# Substitutions in a minibinder against the response regulator UvrY

The surface that this binder covers on UvrY, a response regulator from Salinivirgaceae, is made of helices and their connecting loops. One part is rich in aromatic and aliphatic side chains, the other in lysine, arginine and small polar residues. The binder is a helical protein of 93 residues.

Target sequence: MDLIRIVLVDDHKLLLSSMKVMLEKEDFIEVVGKAYNGKDFLEMMDNIEFDMVLMDIDMPGMNGIEAARGALSRRPDIKIITVSMFDDFDNYNQVIEAGVHGFVVKNAEIRELLEAIYSVWRNEKYFSPQLLENAIEYMSNRQDKSKVKYLLSKREMQVLKLISEGLSSNEIAANLDISPRTVEKHRDALLKKTKSKNAVTLAVFASKHGLLD

Starting binder: SEADKRFEKIAKKMAKVRDEISDAIDELDEIEDSLSEKEKKKNKKKKQKKSSLDPLYIYLMLKLAKSAKAGASEEELQKIFEQYLRDMKKTLQ

The predicted pose of the binder on its target:
Amino acid sequence: MDLIRIVLVDDHKLLLSSMKVMLEKEDFIEVVGKAYNGKDFLEMMDNIEFDMVLMDIDMPGMNGIEAARGALSRRPDIKIITVSMFDDFDNYNQVIEAGVHGFVVKNAEIRELLEAIYSVWRNEKYFSPQLLENAIEYMSNRQDKSKVKYLLSKREMQVLKLISEGLSSNEIAANLDISPRTVEKHRDALLKKTKSKNAVTLAVFASKHGLLD
Amino acid sequence: SEADKRFEKIAKKMAKVRDEISDAIDELDEIEDSLSEKEKKKNKKKKQKKSSLDPLYIYLMLKLAKSAKAGASEEELQKIFEQYLRDMKKTLQ
Repeated sequence: MDLIRIVLVDDHKLLLSSMKVMLEKEDFIEVVGKAYNGKDFLEMMDNIEFDMVLMDIDMPGMNGIEAARGALSRRPDIKIITVSMFDDFDNYNQVIEAGVHGFVVKNAEIRELLEAIYSVWRNEKYFSPQLLENAIEYMSNRQDKSKVKYLLSKREMQVLKLISEGLSSNEIAANLDISPRTVEKHRDALLKKTKSKNAVTLAVFASKHGLLD
Repeated sequence: SEADKRFEKIAKKMAKVRDEISDAIDELDEIEDSLSEKEKKKNKKKKQKKSSLDPLYIYLMLKLAKSAKAGASEEELQKIFEQYLRDMKKTLQ
């Protein structure tokens, strides 16, 4: 397994030192650089070899979104995971437009950060499931949960309903006229987005939010 | 309510576009087993670009709901839909 060379960018020096120690407990991760602002990171890029950067978007001066754009303009092959101290997604469209590969909240457990790193290394995108949970909470109320259905795709809703009826992936595939592999991809996406461990907890989630009507 | 009606009008348009993209991704997955290894790698890369659209969609749907509740006009809500289309187009290139 190849070594993942990571640069850390955050204006909090003690945090970066702690992150380096925690991340380097993984045999396949090496922190090859630290920068304390976006400008210094962009200057550093010319002088070190790295694969991935974990970048704080809330830095003073040049913000992390601007730094991400600059980095990808120079080196389109690097991977960028943005990190935020807040559950505030006001600039989320700019993060996506900049071509960032992942987004994580700073107070997430180290396990979530490692999942983001390994997912992005495999050329997958990683975005905090907190976004869906926040949207559900805002758009739902006790008397009207009808708007929550707009947060899931038509296919996800179909799969969710059939899972809740107790059908296996093969039975769902036959019912929807798609492959069992496609059903499992939608099932796994649902589990991840809803923070559900299995079909039972997913069905509970669906019932709680009025998705089975 | 009038806010709910304005929200629903735009939300349905956004959901239709999201579902068309989701269906296209499923179609690519169904074809994948018959493709050459080079073609499989190309389709996988395209699918990964499209997967970044789900968080964008959820964010803009939340923004639409907030704006409608705050009294935004139909024109203002239409701009959120147009933002989704621009961001989707840029992501897919």

All structures and changes in binding described here are predictions, not measurements. Each variant is made from, and compared with, the best design so far, called the template. Substitutions are always in the binder.

1. In binder helix 2, Y57 lies against target Y150 and L151 and hydrogen-bonds to the Y150 backbone, while Y59 rests on target F89, Y92 and N93. What is the expected effect of Y57M+Y59L? It is expected to diminish binding greatly. M57 only grazes Y150, and L59 meets target Y92, I96 and L131. Losing the rings and the hydrogen bond probably loosens the fit, though neither substitution is tested alone.

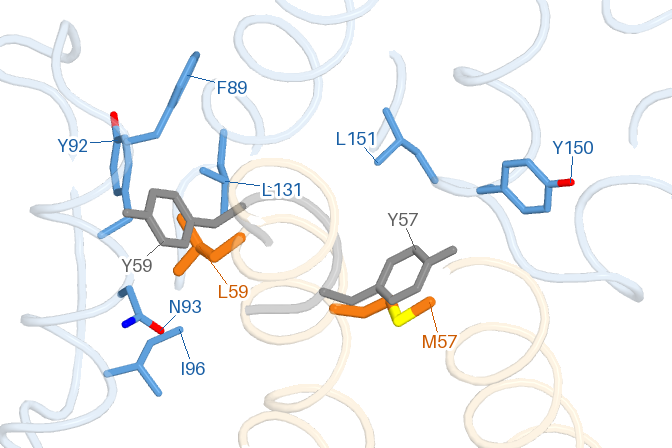
Y57M+Y59L near target F89, Y92 and Y150, with old side chains in gray, new ones in orange and target residues in blue. The close-ups each come from a single predicted structure, whose polar contacts are dashed; the description keeps to bonds found in a majority of the models.

2. Binder Y59 touches target F89, Y92 and N93, whereas D87, in helix 3, has no lasting contact. Is Y59F+D87R a better binder than the template? No, they are predicted to be on par. F59 keeps those neighbours and adds target I96, suggesting that the hydroxyl is dispensable. R87 reaches target I96 and E97, but the salt bridge from binder D26 to target R155 disappears, perhaps offsetting the gain.

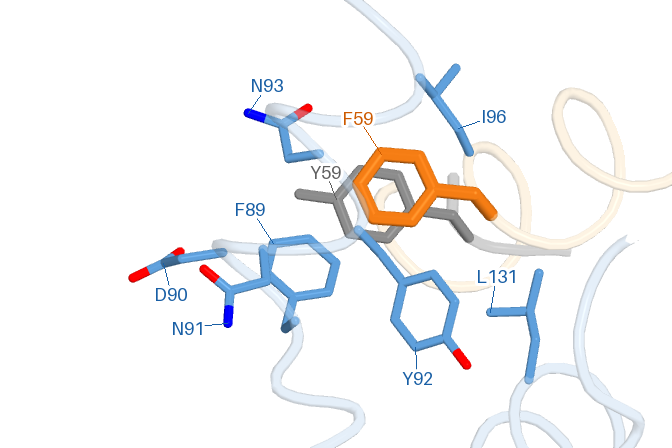
Y59F beside target F89, Y92, N93 and I96.

3. E30, in binder helix 1, hydrogen-bonds to target S179 and T182, and Y57 holds target Y150 and L151. After E30N+Y57K, does the binder bind more or less avidly? Far less avidly, the prediction suggests. The variant cannot be placed reliably on the target, so its contacts are unknown. Removing an acid and adding a lysine may suit this basic surface poorly.

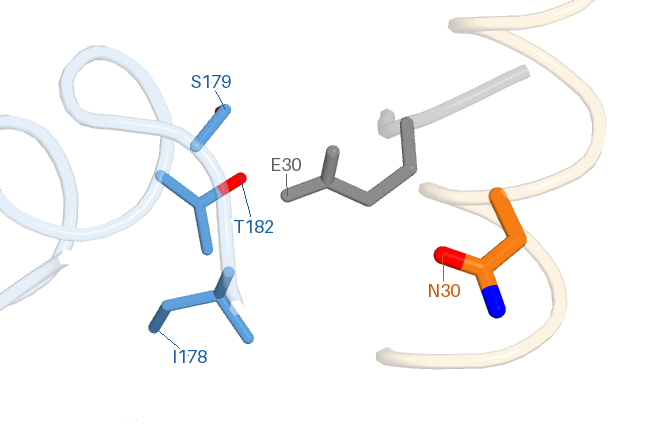
E30N laid onto the template's pose, with target I178, S179 and T182.

4. Binder E8, in helix 1, brushes target S146 and Y150, while D87 has no steady partner. What should E8M+D87Y do to binding? It is expected to have little effect. M8 settles against Y150, and Y87 against target N93 and E97. Binder F7 loses target Y150 and binder D26 trades target R155 for K185, so gains and losses may cancel.

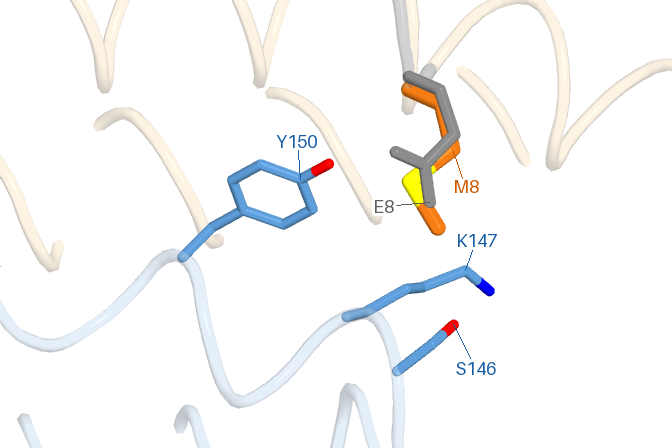
E8M beside target S146, K147 and Y150.

5. Binder D29, in helix 1, forms a salt bridge with target K185, and S51, in helix 2, makes no lasting contact. Does D29H+S51F bind better than the template? No, the two are computed to be about equal. H29 hydrogen-bonds to K185, plausibly standing in for the salt bridge, and F51 finds no partner.

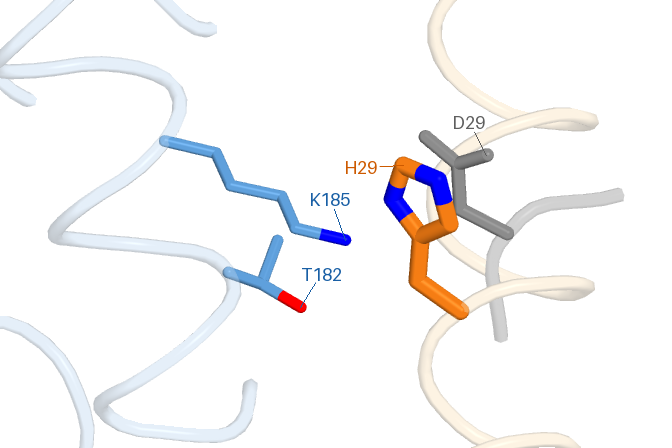
D29H beside target T182 and K185.

6. In binder helix 2, K47 sits near the like charge of target K185, and A65 touches target Y138 and M139. Is binding more or less avid after K47E+A65L? More avid, by prediction, and this variant becomes the template. The binder shifts, with L65 against target A135 and M139, E47 just reaching target R181, and binder E8 pairing with target K147. Fuller hydrophobic packing and relief of repulsion could both contribute.

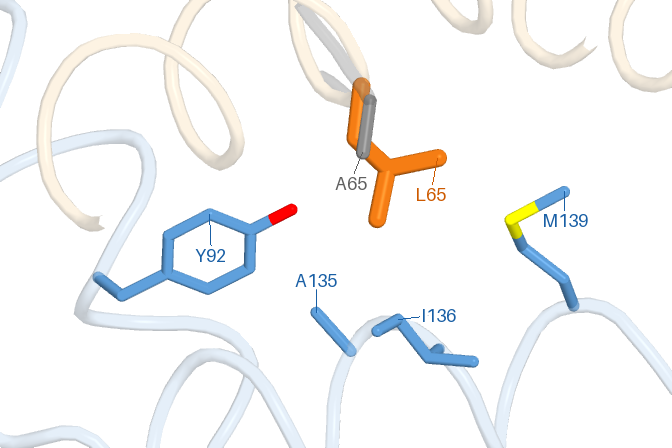
A65L with target A135, I136 and M139, the old binder laid onto the new pose.

7. Binder D29 pairs with target K185, while D54, in helix 2, pairs with target K193 but lies near the acidic E156. What effect is expected from D29L+D54E? It is expected to enhance binding, and both substitutions are carried forward. L29 lies along K185, E54 keeps the K193 bridge, and binder D4 regains a salt bridge to target K147. Leucine may suit the lysine's hydrocarbon stem, and the longer acid may reach its partner more easily.

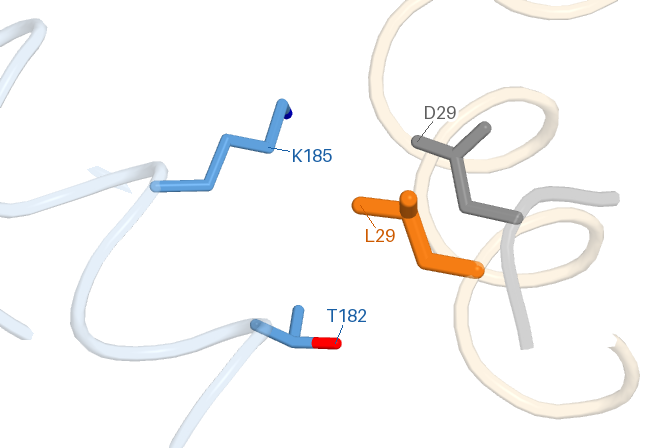
D29L beside target T182 and K185.

8. In helix 2 of the template, L62 touches target F127, L131 and L132, while K66 touches target Y92 and N93 and pairs with E97. Is L62I+K66S a better binder? Yes, it is predicted to be better, and it becomes the template. I62 adds Y92 to the leucine's contacts, S66 meets target F89 and N93, and binder L65 and K69 gain target I136 and Y138, respectively. Altered branching beside a smaller residue may let the helix seat more closely.

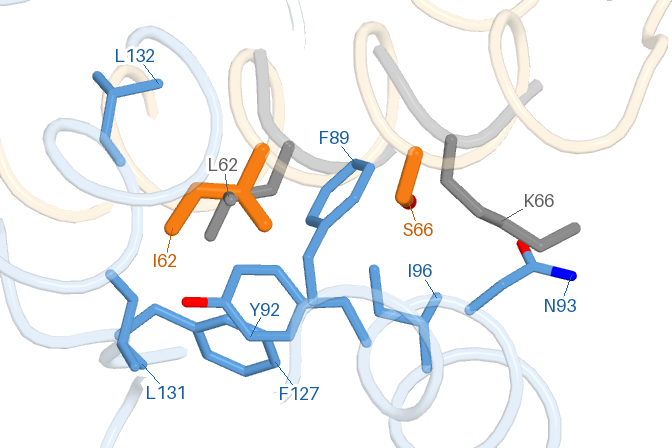
L62I+K66S among target F89, Y92, N93, F127, L131 and L132.

9. Binder K12, in helix 1, leans on target Y150, and E47 now pairs with target K185. After K12E+E47K, is the target bound more or less avidly? Apparently neither: modelled binding looks unchanged. E12 pairs with target K149 and hydrogen-bonds to Y150, while K47 has no steady contact. One salt bridge may simply replace another.

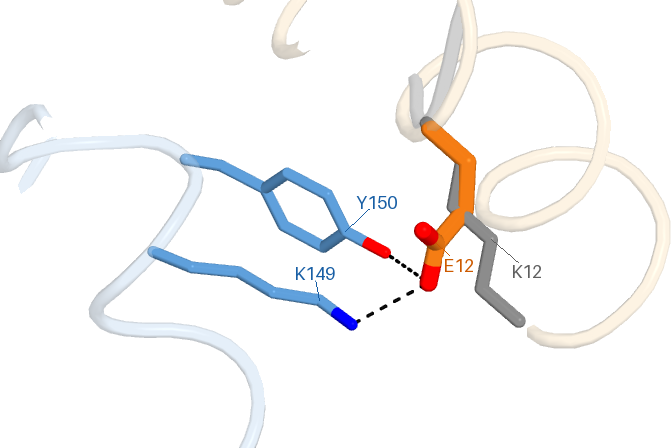
K12E beside target K149 and Y150.

10. In binder helix 1, F7 rests on target K147 and Y150, while E8 pairs with the former and hydrogen-bonds to the latter. How is F7H+E8Y expected to affect binding? It is expected to weaken binding sharply. No dependable bound arrangement emerges, so contacts cannot explain the result, although disrupting the hold on these two target residues is a plausible cause.

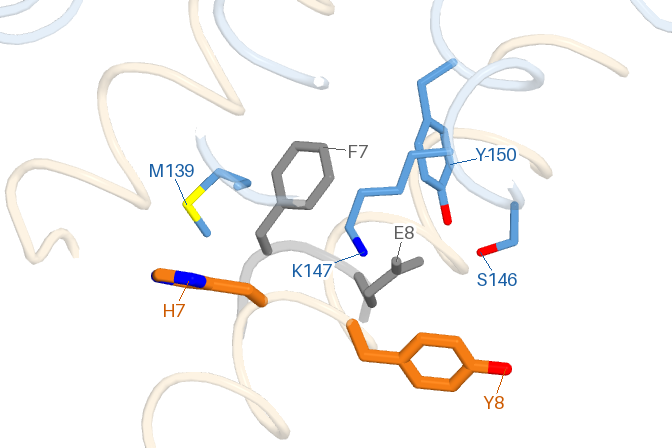
F7H+E8Y laid onto the template's pose, with target M139, K147 and Y150.

11. Binder A3, early in helix 1, grazes target M139, and E8 engages target K147 and Y150. Does A3V+E8S improve on the template? No, it is predicted to be a much poorer binder. V3 gains contact with M139, but S8 scarcely reaches Y150, and binder D4 and F7 both lose K147. Serine probably lacks the reach and charge to support this network, though V3 may share responsibility.

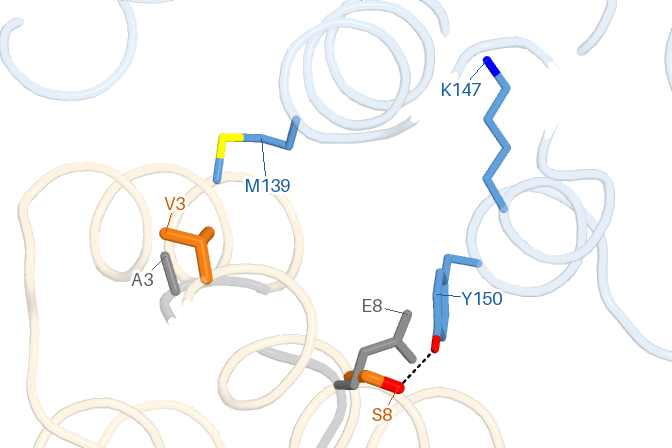
A3V+E8S beside target M139, K147 and Y150.

12. In binder helix 1, D26 pairs with target R155 and hydrogen-bonds to H186, while E30 hydrogen-bonds to target S179 and T182. Does D26F+E30A bind more or less avidly? Less avidly, according to the prediction. F26 lies against target R155, I178 and H186, and A30 makes only glancing contacts. Binder D23 takes over the R155 bridge, but the new contacts apparently do not repay the lost hydrogen bonds.

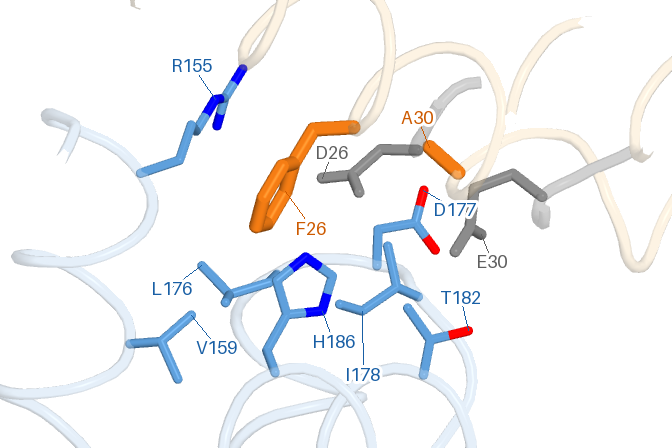
D26F+E30A near target R155, I178, T182 and H186.

13. Binder F7 touches target K147 and Y150, and Y59 now sits against target K125 and F127. What is the expected effect of F7Y+Y59I? A large loss of binding is expected. The binder's position is too uncertain to assign contacts. Either the added hydroxyl at position 7 or the missing ring at 59 could be responsible.

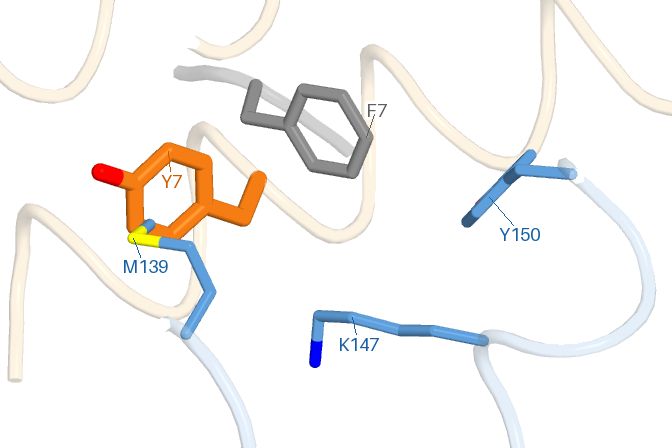
F7Y laid onto the template's pose, with target M139, K147 and Y150.

14. In binder helix 1, D4 pairs with target K147, and R18 hydrogen-bonds to the backbone of target K149 and L152. Is D4H+R18F better than the template? No, its computed binding is far poorer, and no trustworthy placement is found. Phenylalanine's side chain cannot donate arginine's hydrogen bonds, and histidine lacks aspartate's negative charge, so both may matter.

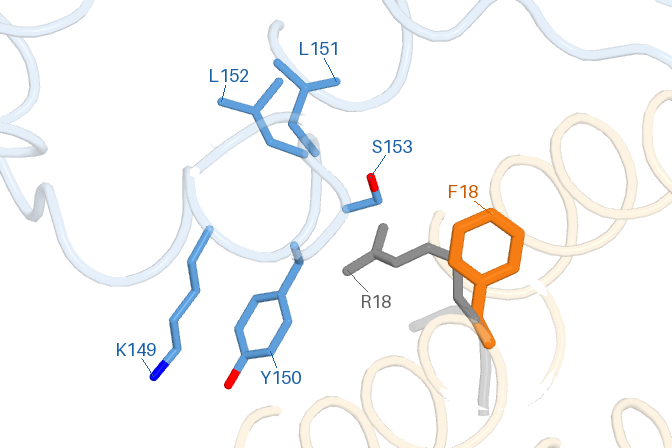
R18F beside target K149, Y150, L151, L152 and S153.

15. Binder R18 grips the target backbone at K149 and L152, and E30 engages target I178, S179 and T182. After R18Y+E30A, is binding more or less avid? Much less avid, as modelled. The binder shifts, neither new residue keeps a steady contact, and its salt bridges from E8 to target K147 and from E32 to target R181 break. Removing two polar anchors probably unseats helix 1.

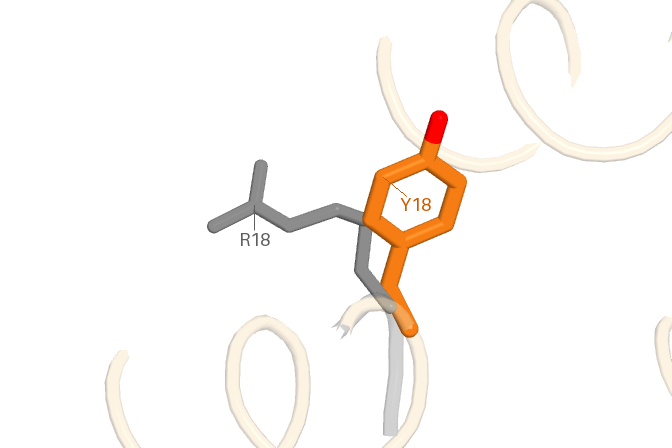
R18Y, with the old binder laid onto the new pose and no target residue near enough to draw.

The best design overall is variant 8, which carries K47E+A65L, D29L+D54E and L62I+K66S. It is predicted to bind far better than the starting binder, and its interface is modelled with confidence.

Final binder: SEADKRFEKIAKKMAKVRDEISDAIDELLEIEDSLSEKEKKKNKKKEQKKSSLEPLYIYLMIKLLSSAKAGASEEELQKIFEQYLRDMKKTLQ

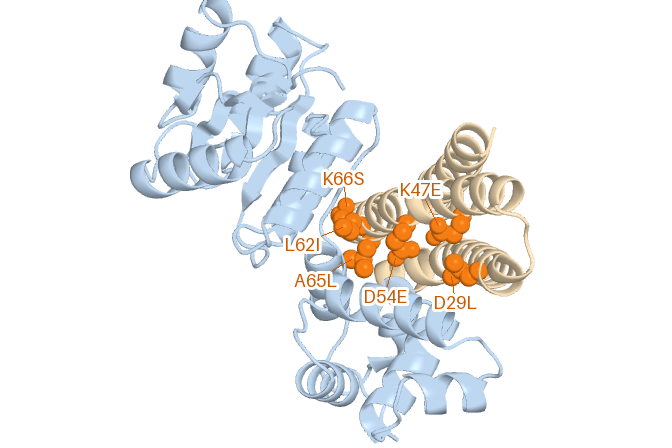
The final complex, with the target in pale blue, the binder in pale orange and side chains that differ from the start as orange spheres.

Along binder helix 1, the predictions favor acids facing the target's basic and polar groups: D4 and E8 at target K147, D26 at R155 and H186, and E30 at S179 and T182. They also favor keeping binder F7 against target K147 and Y150, and R18 as a hydrogen-bond donor to the target backbone. Position 29 accepts aspartate, histidine or leucine beside target K185.

Along helix 2, they favor an acid at 54 for target K193, aromatic rings at 57 and 59, sizeable aliphatic side chains at 62 and 65 for the hydrophobic patch running from target F127 to M139, and a small residue at 66. Because the substitutions come in pairs, these individual preferences remain inferences. Variants adding contacts from position 87 bring no net predicted gain. The changes to avoid are those that remove the rings at 57 and 59, or exchange the charged anchors at 8, 18, 26 and 30 for small or aromatic side chains.